The target was the FAD assembly factor SdhE from Alphaproteobacteria, possibly a single domain of it: MTVIPDSPDVVLRPKQKAVLFRAMRRTMSEVERIMQRFIAQELVHMDDVACDRFSELLNQSDADLWDWLTGIKTPPVSVNREDLHRLERYRRE

The starting nanobody, numbered sequentially along its chain, was: QVQLQESGGGSVQAGGSLKLSCAASGRTSSIVMMGWFRQAPGQDREFVATIFRDGDKLYADSVKGRFTISRDNAKNTGYLQMNSLKPEDTAVYYCAALVLRRPGPSGAPFYWGQGTQVTVSS

Here is the predicted structure of the unmutated complex.
Amino acid sequence: MTVIPDSPDVVLRPKQKAVLFRAMRRTMSEVERIMQRFIAQELVHMDDVACDRFSELLNQSDADLWDWLTGIKTPPVSVNREDLHRLERYRRE
Amino acid sequence: QVQLQESGGGSVQAGGSLKLSCAASGRTSSIVMMGWFRQAPGQDREFVATIFRDGDKLYADSVKGRFTISRDNAKNTGYLQMNSLKPEDTAVYYCAALVLRRPGPSGAPFYWGQGTQVTVSS
């Protein structure tokens, strides 16, 4: 009997808005597609610590992100590998 | 579930002004932000401005102080006032809306208008 509510009233916190802003500024189609899928599934659940890490990741160029996601380059030590793995999940799906 | 219709594009001389509109229809209560992007021939699409449901606004550095984004909640319409236009502002301008919903299946959360041409001559 339980009906899933149609609740359109998502309110983003400032750090979520910062992530969204950076995610919107992609120029490479493959990176853009990954970001759209990630935003759709995860943004509303991210806490501020995760938002800060992801915002740092998204300050990187599309070329660097793609090279890291495909294994062509090793990401810097400052880049959270779990965040990269989460993005890579949306590359193939 | 959301349709966007841009209007207000056209040709002006450098230093002139234009006001773009983006009318949203459909399930507009799901829209968490509306924004504008632009693309000139042979160039990458560039973010211009966005306004969130709560009224917060963001601008690209290249347009700060010249462009103003606003919305009319009663009409579900966003506006981009473009002042002090430069030839570099010449592009097709696209309205975009972001929809976030918890129970829906995975999919693209952005909806795009068809674009409106802005041409700034020197």

All structures and binding changes described here were predicted by a computational model rather than measured.

The first round made Leu100Arg and Gly107Lys in CDR3, and the variant was predicted to bind worse than the starting design. Leu100 had rested against the target's Val10, Ile39 and Val44, while Gly107 only grazed target Ala40. The variant could not be placed reliably, but a charge in that nonpolar patch was a plausible cost. The starting sequence remained the working design.

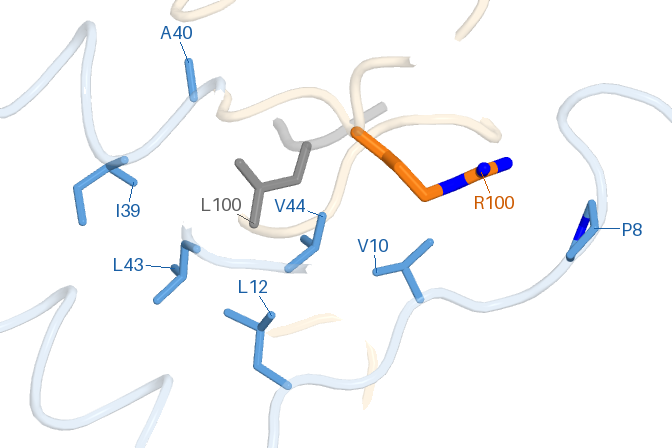
Leu100Arg near target Val10, Ile39 and Val44, with the old side chain gray, the new one orange and the target's residues blue. The close-ups each come from a single predicted structure, whose polar contacts are dashed; some don't hold up in repeat predictions, and the text doesn't count them.

Round two paired Phe52Ser with Arg53Ile in CDR2, and the predicted effect was strongly negative. Phe52 had lain against target Leu12, Lys17 and Leu20, whereas Arg53 only brushed target Pro8 and Val10. No dependable complex emerged. Trading a large nonpolar ring for a small hydroxyl group seemed the likelier cause, and both mutations were dropped.

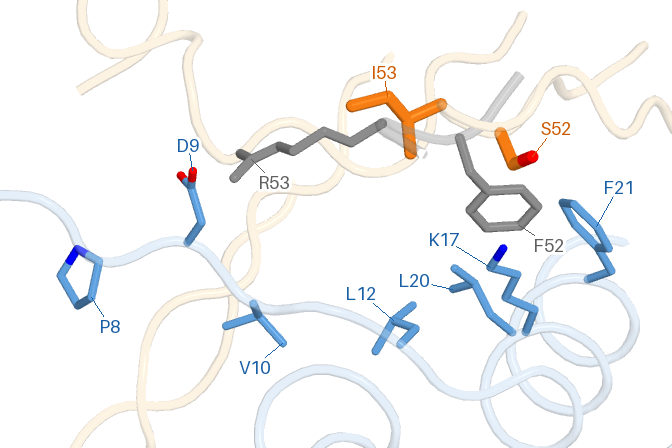
Arg53Ile and Phe52Ser, with target Pro8, Val10, Leu12, Lys17 and Leu20.

Phe52Ala in CDR2 and Phe110Glu in CDR3 came next, and were predicted to be highly deleterious. The pair removed two aromatic contacts, Phe110 having covered target Met24 and Gln36. The binding mode became uncertain, so the loss could not be divided between the shortened side chain and the new charge. Neither was kept.

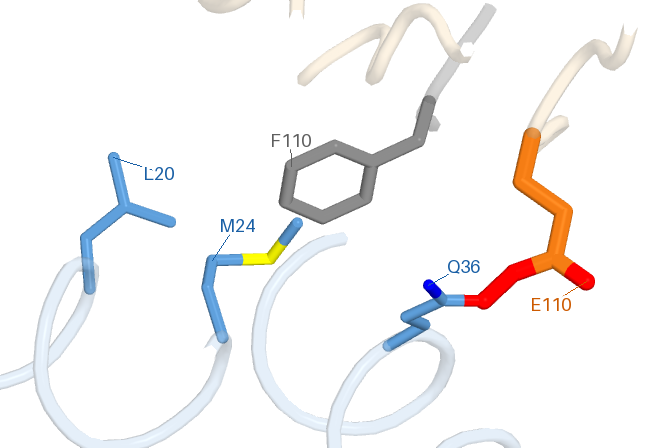
Phe110Glu beside target Leu20, Met24 and Gln36.

Round four combined Arg27Tyr in CDR1 with Phe52Leu and was predicted to be neutral. Position 27 had no consistent contact either way. The nanobody shifted, and Leu52 met target Lys17 and Phe21 while leaving Leu12 and Leu20. Binder Thr50 and Leu58 gained contacts as Val32, Met33 and Phe37 lost some. Leucine apparently supplied enough nonpolar surface in this setting, but the working design stayed unchanged.

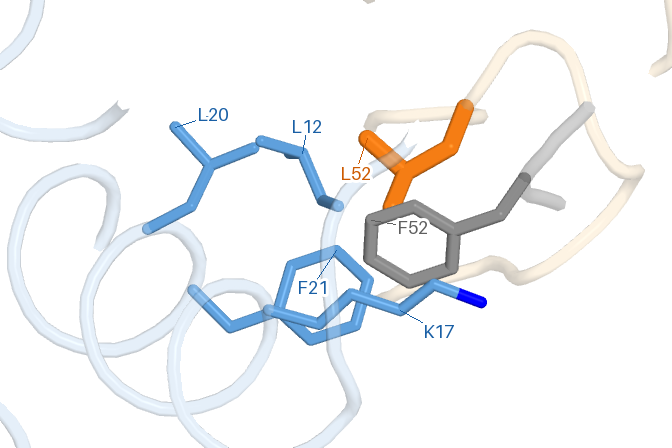
Phe52Leu among target Leu12, Lys17, Leu20 and Phe21.

With Ser30Asp in CDR1 and Phe52Ser, the fifth variant was predicted to bind much worse and was discarded. Its placement was unreliable. Since Ser30 had made no lasting contact, suspicion again fell on stripping the hydrophobic side chain from position 52.

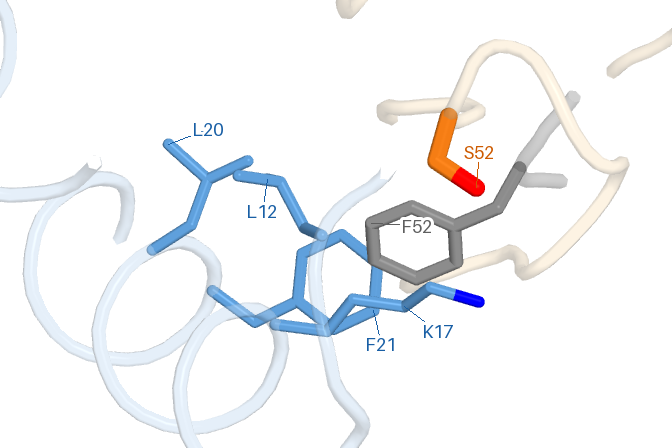
Phe52Ser facing target Leu12, Lys17, Leu20 and Phe21.

Round six tried Asp54Arg in CDR2 and Gly107Ser in CDR3, with a strongly negative predicted effect. Asp54 had formed a salt bridge with target Lys17. There was no trustworthy structure to inspect, but reversing that charge would be expected to turn attraction into repulsion. The pair was set aside.

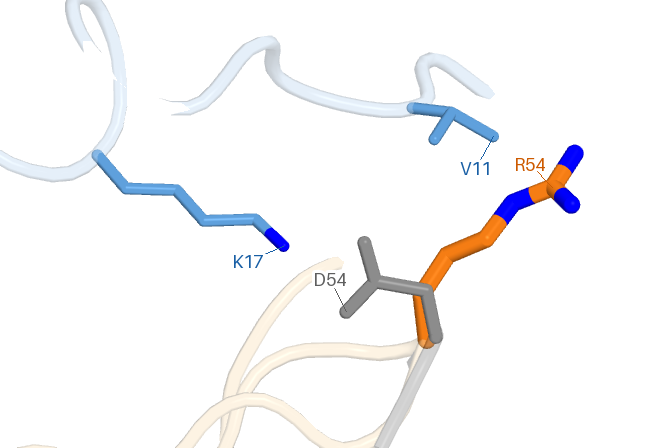
Asp54Arg with target Val11 and Lys17.

In round seven, Phe52Ser was joined by Leu98Arg in CDR3, and the variant was predicted to bind far worse. Both original residues had touched target Leu20, so this hydrophobic spot presumably lost cover and faced a charge as well. The model found no convincing arrangement. Because every other variant with Phe52Ser had fared similarly, the arginine's own cost was unknown, and neither mutation was retained.

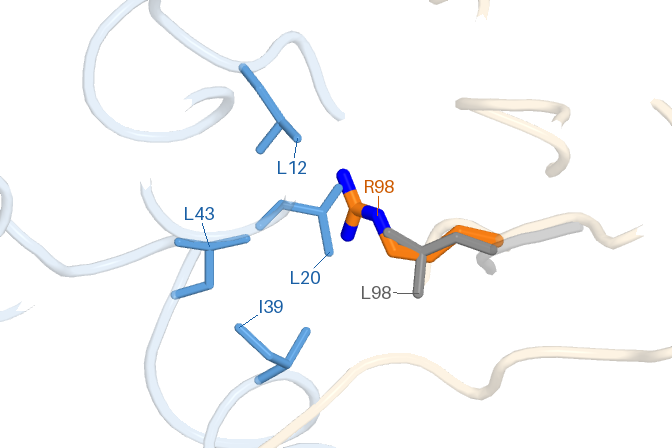
Leu98Arg, with the variant laid onto the earlier design's pose, near target Leu12, Leu20, Ile39 and Leu43.

Round eight made Leu100Phe and Phe110Trp in CDR3, and the variant was predicted to bind better. Phe100 kept target Val10 and Val44 but gave up Ile39. Trp110 reached target Ile39 and Leu20 and hydrogen-bonded to the backbone of Gln36, something an indole NH can do and a phenyl ring cannot. The nanobody also moved, gaining hydrogen bonds from framework Asp44 to target Ser29 and from framework Arg45 to target Gln36, while its Met33, Leu98 and Pro109 each lost a contact. Neither mutation was tested alone, and both entered the working design.

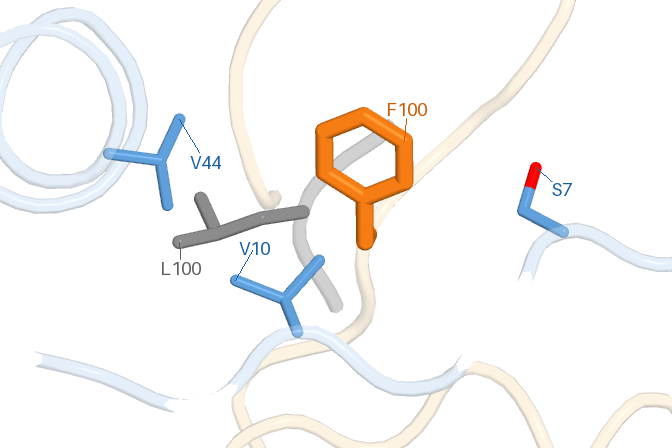
Leu100Phe, with the old binder laid onto the new pose, beside target Ser7, Val10 and Val44.

Arg53Lys in CDR2 and Arg101Leu in CDR3 followed, and were predicted to make little difference. Arg53 had skimmed target Val10 and Val11, whereas Lys53 hydrogen-bonded to the backbone of target Pro8. Position 101 had no stable partner before or after. The new bond may have done little more than replace one to water, and the pair was not adopted.

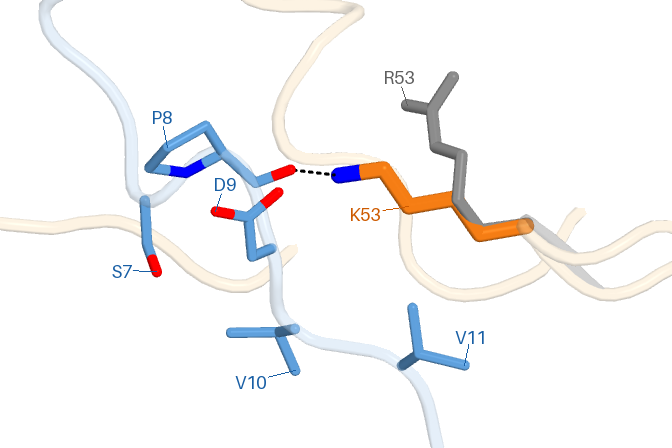
Arg53Lys along the target loop from Ser7 to Val11.

Round ten introduced Asp56Tyr in CDR2 and Ser106Gly in CDR3, which were predicted to be strongly deleterious and were dropped. Asp56 had also formed a salt bridge with target Lys17, while Ser106 lay only lightly against target Gln41 and His45. Loss of the charge pair was a reasonable explanation, although without a reliable complex, added loop flexibility from glycine could not be excluded.

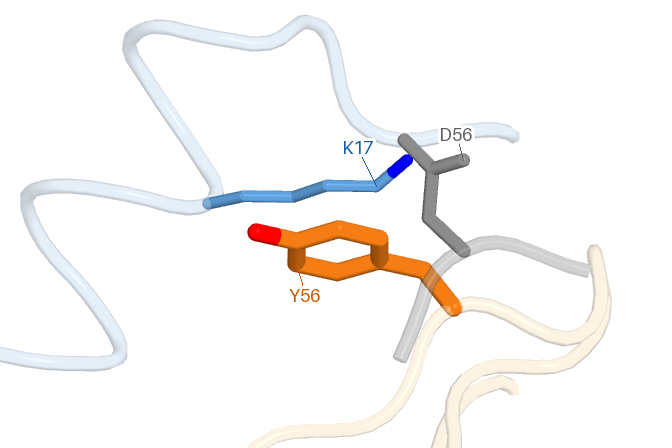
Asp56Tyr opposite target Lys17.

Round eleven combined Arg53Lys with Ser106Pro, and the predicted effect was positive. Lys53 now settled against target Val10 and Val11, and Pro106 against target His45, firming up marginal contacts. Proline may also have stiffened CDR3. The neutral result with Arg53Lys in round nine pointed toward the proline without isolating it, particularly as the lysine sat differently here. Both were carried forward.

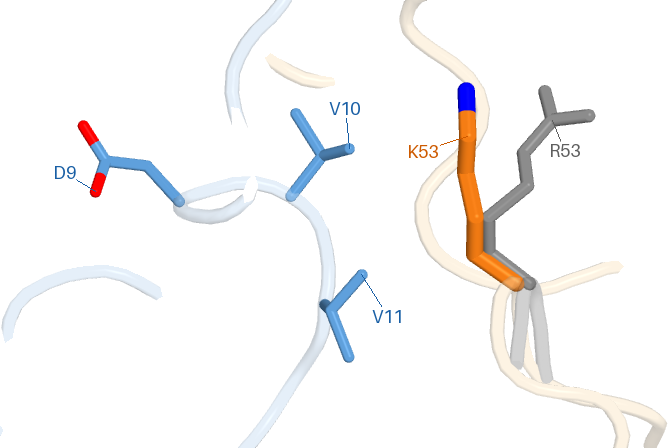
Arg53Lys next to target Asp9, Val10 and Val11.

With Ser30Gly in CDR1 and Ala108Ser in CDR3, the twelfth variant was predicted to bind much worse than the working design. Position 30 merely exchanged a faint contact with target Val10 for one with Ser7. Ala108 had touched target Val44 and shared a backbone hydrogen bond with target Ala40, and serine kept neither. Binder Arg45 and Lys53 lost contacts too, despite gains elsewhere. A polar group at 108 probably suited that surface poorly, and the pair was rejected.

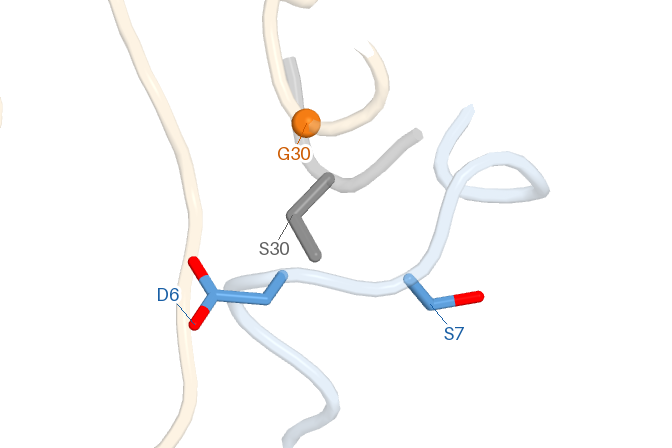
Ser30Gly near target Asp6 and Ser7.

Round thirteen made Leu58Met in CDR2 and Arg102Gly in CDR3, leaving predicted binding about the same. Met58 retained target Phe21 and added Lys17. Position 102 traded glancing contacts with target Asp6, Ser7 and Asp9 for one with His45. New CDR3 backbone hydrogen bonds to target Ala40 and His45 were perhaps offset by losses at binder Arg45, Lys53 and Pro106. The working design did not change.

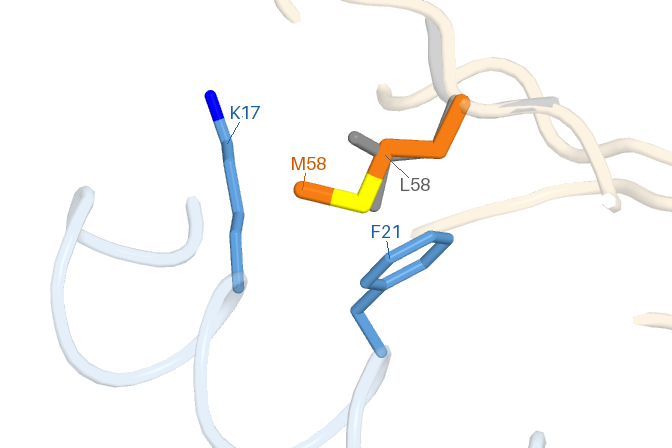
Leu58Met with target Lys17 and Phe21.

Leu58Met returned alongside Ala108Leu in round fourteen, and the pair was predicted to be beneficial. Met58 again spanned target Lys17 and Phe21. Leu108 preserved the backbone bond to target Ala40 and the contact with Val44 while extending to Leu43. Binder Asp44, Thr50 and Leu98 gained contacts, and Lys53 left target Val10 and Val11. Given the previous round, fuller hydrophobic coverage at 108 was the likelier source of the gain. Both mutations joined the working design.

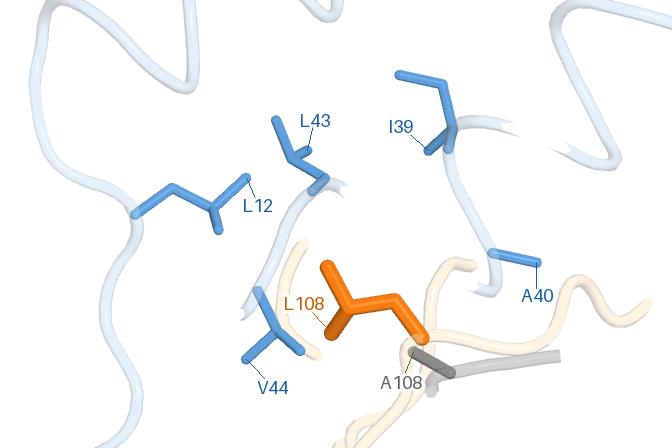
Ala108Leu among target Ile39, Ala40, Leu43 and Val44.

Round fifteen tested Leu108Lys and Trp110Phe in CDR3, and the predicted effect was strongly negative. Lys108 held none of leucine's contacts. Phe110 still touched target Met24 and Gln36 but lost Leu20, Ile39 and the backbone hydrogen bond. The nanobody shifted, and its Asp44 lost the bond to target Ser29. Either mutation could have loosened CDR3 from the target helix, and neither was kept.

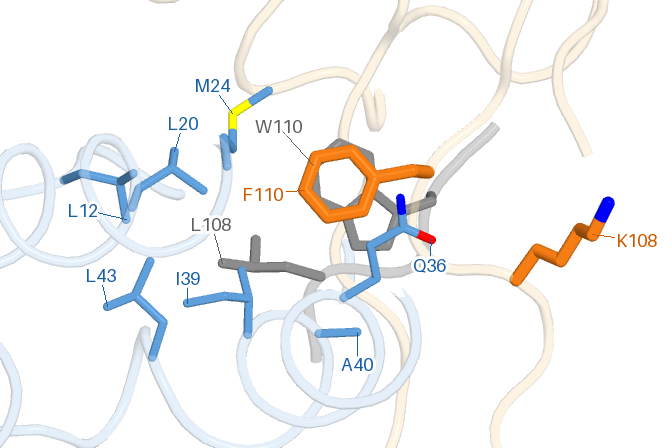
Trp110Phe and Leu108Lys, with target Leu20, Met24, Gln36, Ile39, Ala40 and Leu43.

Met34Arg in CDR1 and Pro109Glu in CDR3 were predicted to be neutral in round sixteen. Position 34 had no regular contact in either form, and Pro109 had only grazed target Ala40, which glutamate did not maintain. Binder Val32 lost its contact with target Leu12. The charges were probably tolerated because neither engaged the target, but they were not taken forward.

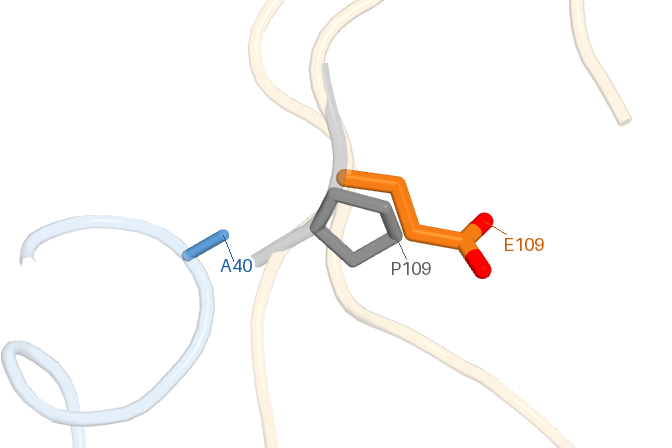
Pro109Glu beside target Ala40.

The seventeenth variant carried Ser30Tyr in CDR1 and Lys53Ile in CDR2, and was predicted to bind about as well as the working design. Ser30 had hydrogen-bonded to target Asp6, and Lys53 by then to the backbone of target Pro8. In their place, Tyr30 leaned on target Pro8 and Ile53 on target Val10 and Val11, while binder Pro106 lost a backbone bond to target His45. Polar and nonpolar contacts seemed roughly interchangeable along the target's N-terminal loop, and the working design stood.

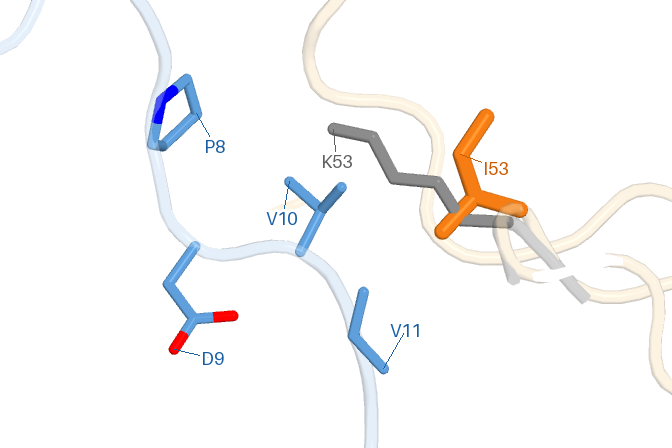
Lys53Ile along target Pro8, Asp9, Val10 and Val11.

Round eighteen brought Lys53Val in CDR2 and Leu98Tyr in CDR3, which were predicted to be highly deleterious. Val53 lost the bond to target Pro8 and scarcely reached Val10. Leu98 had bridged target Leu20 and Ile39, but tyrosine kept only Leu20. The nanobody moved, breaking the salt bridge from its Arg45 to target Glu32 and the hydrogen bond from its Asp44 to target Ser29. Since position 53 had accepted isoleucine, the bulky tyrosine was the stronger suspect. Both were discarded.

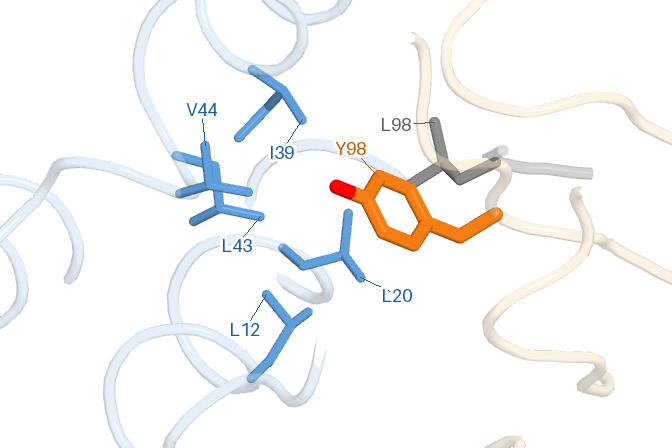
Leu98Tyr among target Leu12, Leu20, Ile39, Leu43 and Val44.

With Phe52Leu in CDR2 and Phe100Ile in CDR3, the variant in round nineteen was predicted to bind far worse and was not kept. Leu52 again gave up target Leu12 and Leu20 for Phe21, and Ile100 held target Val10 but lost Val44. Phe52Leu had been part of a neutral pair in round four, so the cost may have come from Ile100, from shrinking both residues together, or from a greater reliance on Phe52 in this design.

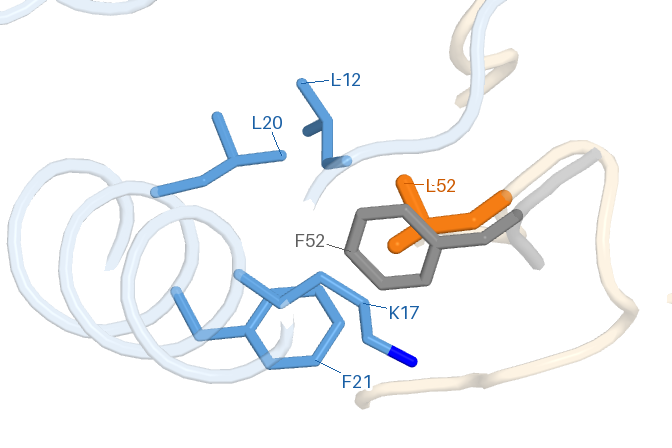
Phe52Leu with target Leu12, Lys17, Leu20 and Phe21.

The best design was the one from round fourteen, carrying Arg53Lys, Leu58Met, Leu100Phe, Ser106Pro, Ala108Leu and Phe110Trp. It was predicted to bind far better than the start, with a confidently modelled interface.

Its sequence was: QVQLQESGGGSVQAGGSLKLSCAASGRTSSIVMMGWFRQAPGQDREFVATIFKDGDKMYADSVKGRFTISRDNAKNTGYLQMNSLKPEDTAVYYCAALVFRRPGPPGLPWYWGQGTQVTVSS

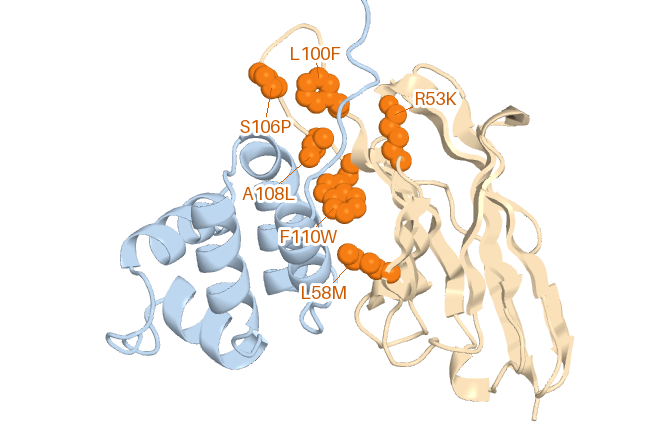
The whole final complex, with the target pale blue, the binder pale orange and the side chains that differ from the start as orange spheres.

Overall, the predictions favored broad hydrophobic coverage of the target's helices by CDR3. Tryptophan at 110 spanned target Leu20, Met24, Gln36 and Ile39 and added a backbone hydrogen bond. Phenylalanine at 100 covered target Val10 and Val44, leucine at 108 reached target Leu43 and Val44, and proline at 106 met target His45. At 98, a medium-sized aliphatic side chain appeared to suit the space by target Leu20 and Ile39. Because mutations always came in pairs, these individual preferences remained inferences.

In CDR2, the predictions favored a large nonpolar residue at 52, most dependably phenylalanine, with aspartates at 54 and 56 to pair with target Lys17. Leucine or methionine served at 58 against target Phe21. The framework, though never mutated, also carried part of the modelled interface: its Phe37 and Phe47 covered target Met24, and its Asp44 and Arg45 engaged target Ser29 and Glu32.

The changes to avoid, judging from variants predicted to bind worse, were small residues at 52, loss of either aspartate, arginine or tyrosine at 98, arginine or isoleucine at 100, polar or charged residues at 108, and replacement of tryptophan at 110. Peripheral binder positions such as 27, 34, 101, 102 and 109 accepted substitutions but offered no predicted gain.